# A minibinder for a Pseudobutyrivibrio tetratricopeptide repeat-containing protein

Our target is a tetratricopeptide repeat-containing protein from Pseudobutyrivibrio.

Target sequence: MNKDDIQSISNLINDLDQKAAKAVADKEYDEAVTIYQEILGAYETLRLEKSCGRTLLNIANVMLLKGDTEKAKEYIDIAADINDLQNDYMDCVNIQILRSNMYLPSAYRCVEV

Starting binder: SLMTKEEEEELYKVEKELIDKIYENPEDLKDIKKLFKKLIELFKKGKLDEEKNERMKFKLKFIHKVLKILFKKAGLNPDEELKDVEKEVFN

Folding the sequences together gives this model.
């Protein structure tokens, strides 16, 4: 692919990310999960493992906002097993923040990954 | 009916061929569309487990959007070029 194709694909993912953020802001959590699942599929297709992990953490955050801590834990644990995330200090910090948020009521969850 | 290991391996092999083609020769729209149709046919032949099935659905949705971009850049109408594929993916 040339630079224009890469930019067009990046713009597609960026547009999805903006729609997911808007869905979260609007408290449309099922819609947000659906969009993040599409973003996850995009990063899997592109073989971008670190971005897959960060997207899984975004889904986990939405699950915490929904009050579904069991599903949040599942997504956190999958992301935590990704070597590229394990090797990034800030990704490890973000995982620990999400894990501590699992014990807070959904109204107090404020961390986005 | 769940896919056999051999069927699942062929599915992922065709996915890899499609993505490699998009990376290497994105202008080869005939081959890209042919590989995408083959991937959808293999996906519909059997059933992946629930988690793998959902993951593949989202990947197909993304690949479809990528194809729209490639056809549009070639000066074609992606809605006309891909409409029969859309029916098969988004039933």
């Amino acid at each position: 692919m040339n630079k224009d194709d890469i930019q067009s694909i990046s713009n597609l993912i960026n547009d999805l990310d903006q729609k997911a953020a808007k869905a979260v802001a609007d408290k449309e959590y099922d819609e947000a999960v659906t969009i993040y699942q599409e973003i996850l599929g995009a990063y899997e297709t592109l073989r971008l493992e670190k971005s897959c992990g960060r997207t899984l953490l975004n889904i986990a955050n939405v699950m915490l906002l929904k009050g579904d801590t069991e599903k949040a834990k599942e997504y956190i644990d999958i992301a935590a097993d990704i070597n590229d995330l394990q090797n990034d200090y800030m990704d490890c910090v973000n995982i620990q923040i999400l894990r501590s948020n699992m014990y807070l009521p959904s109204a107090y969850r404020c961390v986005e990954v | 009916s769940l896919m056999t290991k051999e069927e699942e391996e062929e599915l992922y092999k065709v996915e890899k061929e499609l993505i490699d083609k998009i990376y290497e020769n994105p202008e080869d729209l005939k081959d890209i569309k042919k590989l995408f149709k083959k991937l959808i046919e293999l996906f519909k032949k059997g059933k992946l487990d629930e988690e793998k099935n959902e993951r593949m659905k989202f990947k197909l949705k993304f690949i479809h959007k990528v194809l729209k971009i490639l056809f549009k850049k070639a000066g074609l109408n992606p809605d006309e070029e891909l409409k029969d594929v859309e029916k098969e993916v988004f039933n």

Every structure here is computed rather than measured, and every effect rests on how a prediction rates the interface.

## The binder's first helix

We begin with E15K, and the predicted affinity of the binder for the target falls sharply. Binder E15 has no stable contact with the target, yet with lysine there, the model cannot place the binder reliably. The contacts don't explain this, so the charge reversal may act indirectly.

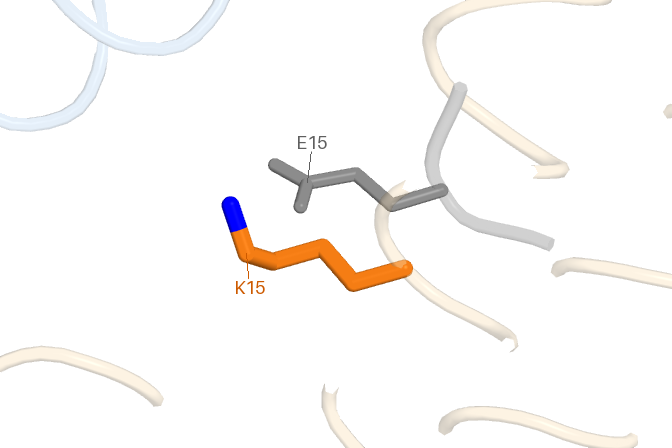
E15K, with no target residue near enough to draw; close-ups show the old side chain in gray, the new one in orange and target residues in blue. In every panel, a dashed line is a polar contact in that particular model; some don't hold up in repeat predictions, and the text doesn't count them.

Y23L makes for an essentially unchanged binder in the prediction. Binder Y23 rests against target M1, shares a backbone hydrogen bond with it, and also hydrogen bonds to the backbone of target L46. Leucine keeps the M1 contacts and gives up the bond to L46, apparently at little cost.

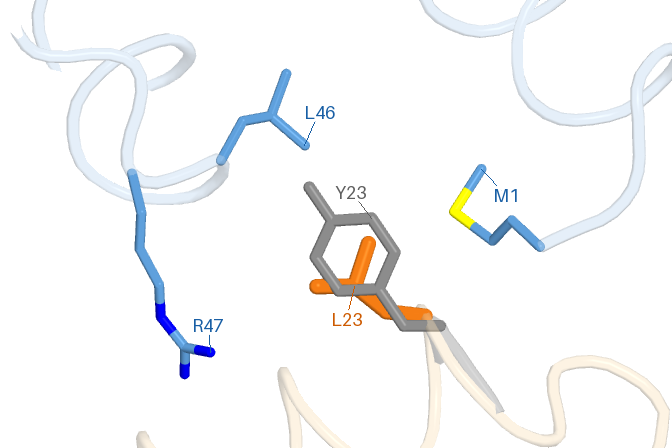
Y23L with target M1, L46 and R47.

The Y23F variant is predicted to engage the target about as strongly as the starting design does. Phenylalanine holds on to target M1 and lies against L46 without a hydrogen bond, while binder I19 and P26 lose their packing on target R47 and M1, respectively. The hydroxyl seems dispensable, but neither replacement gains anything, so Y23 stays.

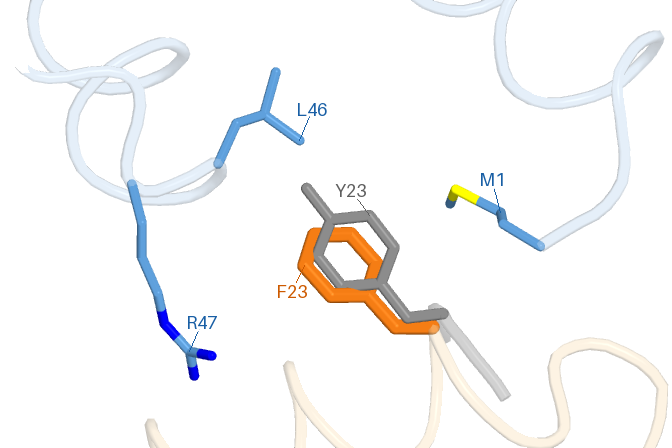
Y23F beside target M1, L46 and R47.

In terms of modelled binding, K16D is an improvement over the starting design. The binder's lysine only grazes target R47, one positive charge near another. Aspartate forms a salt bridge with that arginine, and a backbone hydrogen bond appears too. Trading likely repulsion for attraction plausibly explains the gain, and we carry K16D forward.

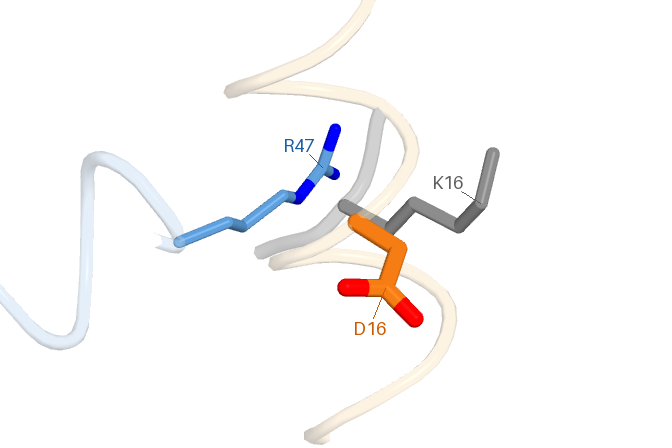
K16D and target R47.

## Along the binder's third helix

Per the model, binding after K59I moves steeply downward relative to the best design so far. Binder K59 lies across target G41, and with isoleucine no dependable complex emerges. Perhaps a long, flexible chain fits over this glycine better than one that branches close to the backbone.

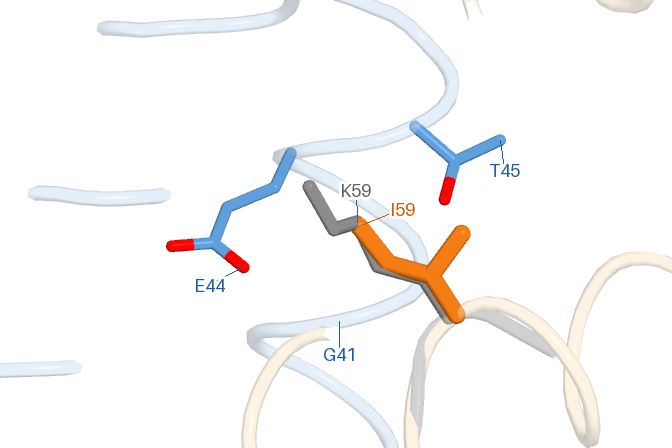
K59I overlaid on the earlier pose, with target G41, E44 and T45.

E54K leaves predicted binding about where it is. Binder E54 makes no lasting contact, and lysine just brushes target Q37, while binder K73 stops packing against target D5. We keep the glutamate.

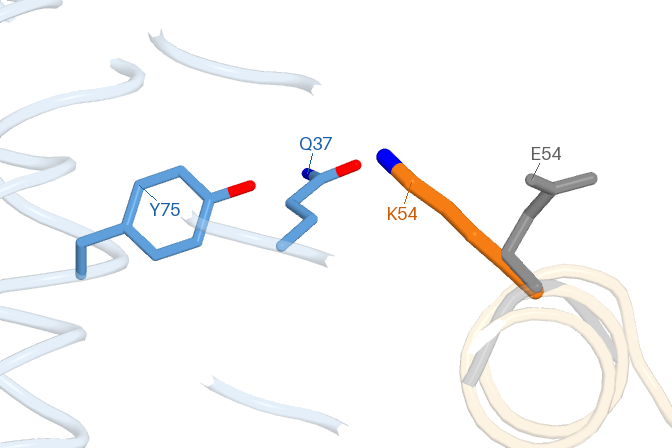
E54K near target Q37 and Y75.

With L70F introduced, the computed affinity rises. Binder L70 hardly reaches target D5, whereas the larger phenylalanine settles against it. Binder K73 gives up its packing on D5 and a hydrogen bond to target N2, so the ring's added contact seems to outweigh those losses. The best design so far now carries K16D+L70F.

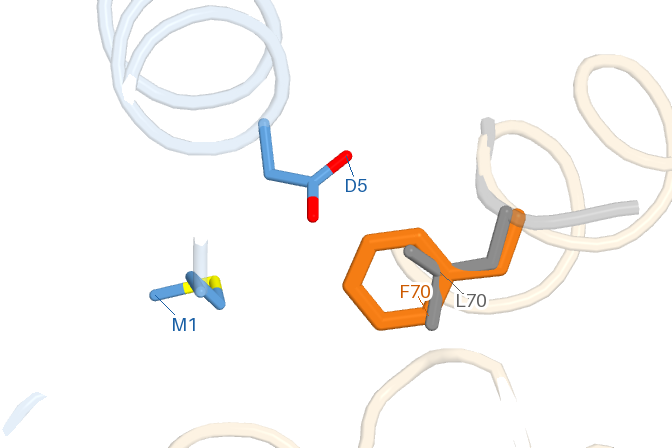
L70F with target M1 and D5.

## Both helices and the target's hydrophobic patch

D20E+E54K+K59I makes for a much worse predicted binder. Beforehand, binder D20 forms a salt bridge with target R47, E54 has no steady partner, and K59 lies against target G41 and E44. Afterward, there is no trustworthy pose to inspect. K59I is the natural suspect given its earlier showing, but this design cannot separate the mutations.

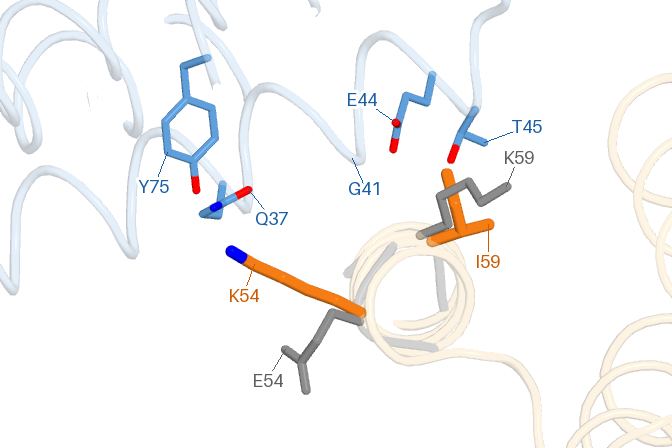
K59I and E54K overlaid on the earlier pose, with target Q37, G41, E44, T45 and Y75.

The D16K+Y23K+F62K variant is expected to engage the target far less strongly than the best design so far. Lysines replace the aspartate paired with target R47, the tyrosine on target M1 and L46, and the phenylalanine nestled among target I9, L12, A42, T45 and L46. The model finds no convincing arrangement. Each positive charge could be unwelcome, whether beside an arginine or against nonpolar side chains.

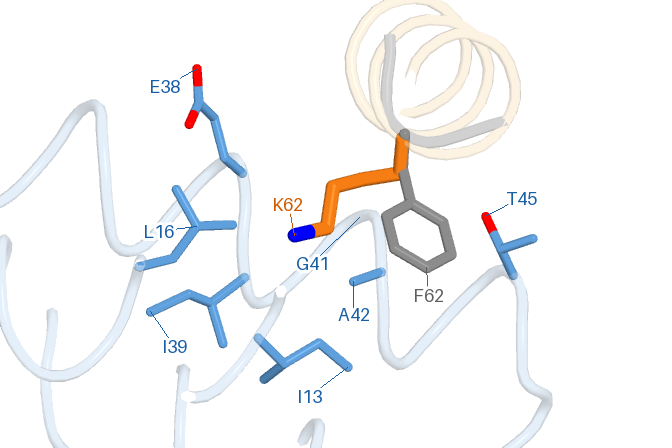
F62K overlaid on the earlier pose, with target residues including I13, A42 and T45.

## Around target G41 and T45

We return to K59I alone, now with F70 present, and in terms of predicted binding it is a step backward. This time a pose survives. Where the binder's lysine packs against target G41 and E44, isoleucine only skims those residues and T45. It probably lacks the reach, and it also removes a positive charge near the glutamate.

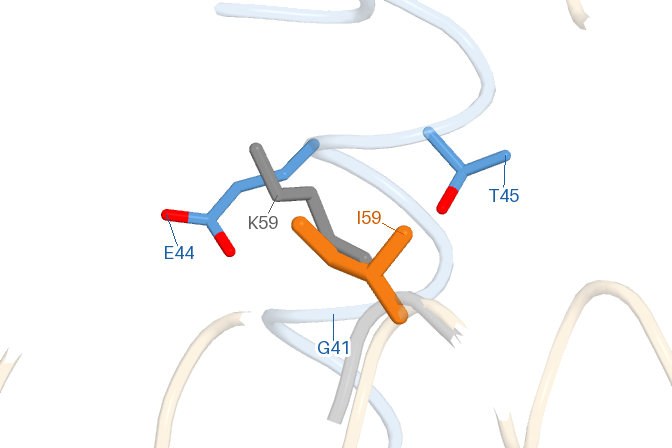
K59I facing target G41, E44 and T45.

After I63H, modelled binding moves far downward from the best design so far. Both isoleucine and histidine sit against target T45, but binder D16 loses its backbone hydrogen bond to target R47. That is little visible change for so large a drop. The more polar ring may fit poorly and disturb its neighbors.

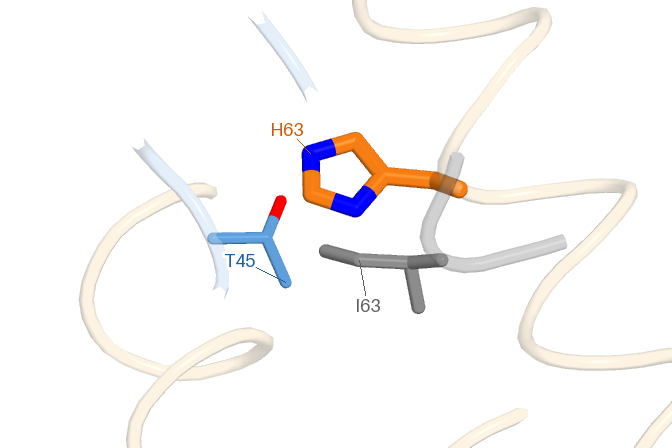
I63H against target T45.

I19M+K59L+K73H greatly weakens predicted binding. These mutations alter binder I19 on target T45 and R47, K59 on target G41 and E44, and K73, which forms a salt bridge with target D5. The resulting pose is too uncertain to read. Losing positive charges near acidic residues could matter, though we cannot single out any mutation.

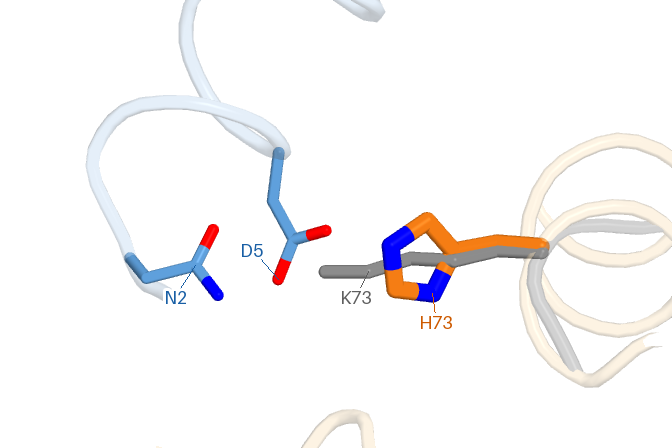
K73H overlaid on the earlier pose, with target N2 and D5.

With I19Y introduced, the predicted affinity drops a long way. The binder's isoleucine touches both target T45 and R47, while tyrosine keeps only T45. Farther off, binder K61 loses its packing and salt bridge with target E38, and binder F62 slips off target L46. This suggests that the bulky ring shifts how the whole binder sits.

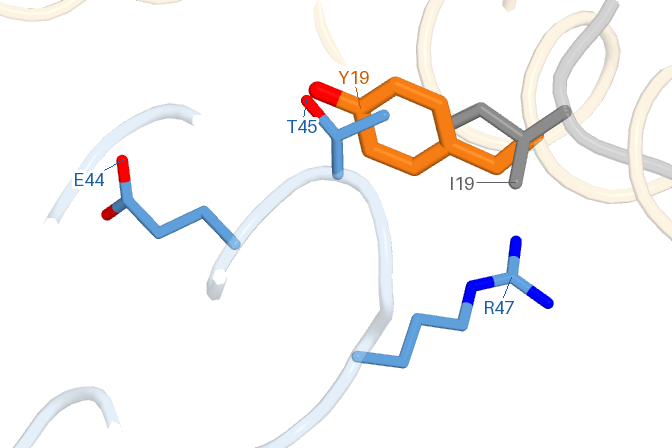
I19Y with target E44, T45 and R47.

## The hydrophobic patch and its rim

F62K on its own makes for a far poorer binder in the model, with no reliable pose. Binder F62 covers target I9, L12, A42, T45 and L46, a largely nonpolar surface. Lysine would remove the broad ring and bury a charge there, which is likely costly. This mutation could be enough to explain the earlier result with D16K+Y23K+F62K.

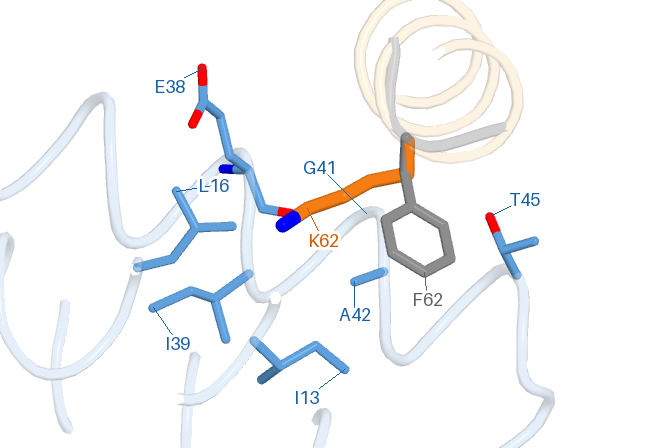
F62K overlaid on the earlier pose, with target I13, L16, E38, I39, G41, A42 and T45.

The D16I+F58K+F70L variant is predicted to engage the target much more weakly than the best design so far. At binder position 16, isoleucine keeps the backbone hydrogen bond to target R47 but cannot form the salt bridge. Binder F58 lies on target Q37 and E38, whereas lysine scarcely meets Q37, and L70 again only grazes target D5. Binder K59 and K61 also lose their packing on target G41 and E38, respectively. Both earlier gains are undone together, so the cost of F58K itself is unknown.

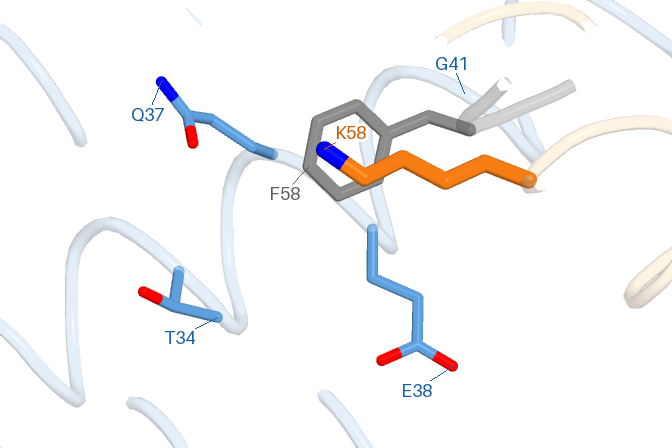
F58K near target T34, Q37, E38 and G41.

For computed binding, Y23K+P26A+F62M is a large step backward. Binder Y23 and P26 both rest on target M1, and F62 fills the hydrophobic patch. With all of them replaced, the model settles on no credible complex. Methionine is nonpolar but may cover the patch less well than a ring, although the changes around M1 could equally be responsible.

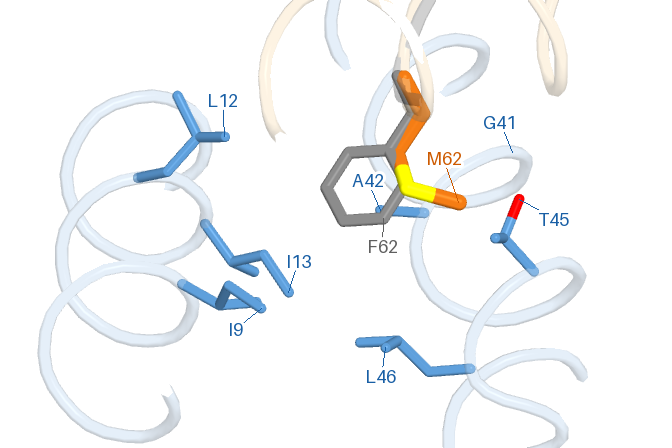
F62M overlaid on the earlier pose, with target residues including I9, L12, I13, A42 and L46.

Per the model, binding after E54K+K61M+F62Y moves upward relative to the best design so far. Binder K54 now packs against target Q37, where glutamate had no steady contact. Binder M61 keeps the lysine's packing on target E38 without the salt bridge. Binder Y62 still covers target L12, A42, T45 and L46, adds I13, and hydrogen bonds to the backbone of I9, while binder F70 gains contact with I9.

It is tempting to credit the tyrosine, which keeps the ring and finds a partner for its hydroxyl. But neither F62Y nor K61M is tried alone, and E54K alone changes little in an earlier background. The gain belongs to the set, and we keep it whole.

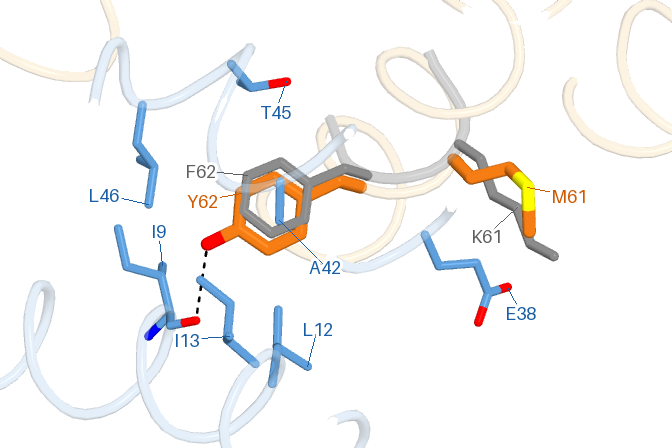
F62Y and K61M with target I9, L12, I13, E38, A42, T45 and L46.

## The whole interface

The best design overall carries K16D+E54K+K61M+F62Y+L70F. It has a confidently modelled interface and is predicted to bind far better than the starting design.

Final binder: SLMTKEEEEELYKVEDELIDKIYENPEDLKDIKKLFKKLIELFKKGKLDEEKNKRMKFKLMYIHKVLKIFFKKAGLNPDEELKDVEKEVFN

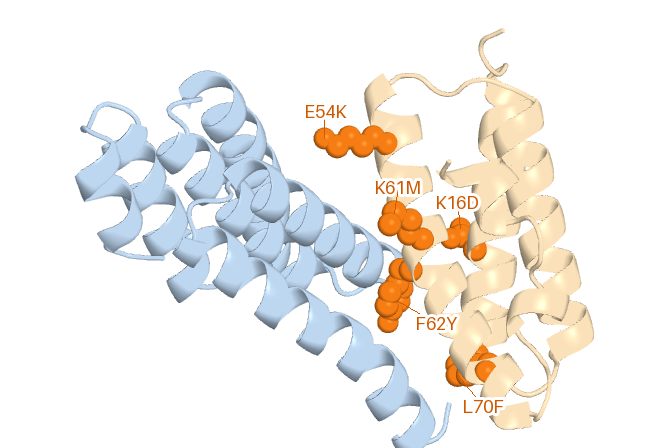
The final complex, with the target in pale blue, the binder in pale orange and the side chains that differ from the start as orange spheres.

So what does this target want? At the center, the predictions favor an aromatic ring at binder position 62, over the patch formed by target I9, L12, I13, A42, T45 and L46. They favor isoleucines at binder 19 and 63 against target T45, and phenylalanine at 70 reaching target D5 and I9. Binder 23 accepts tyrosine, phenylalanine or leucine against target M1.

Around the rim, they favor complementary charges, most clearly aspartate at binder 16, which joins D20 at target R47. The best design also keeps binder R55 and K59 near target E44, K73 at target D5, and F58 on target Q37 and E38, though of these only K59 is tested alone. The salt bridge from binder 61 to target E38 appears expendable, at least alongside E54K+F62Y.

The predictions argue against lysine at binder 16 or 62, tyrosine at 19, histidine at 63 and isoleucine at 59. They also disfavor lysine at binder 15, even though the original glutamate makes no steady contact with the target.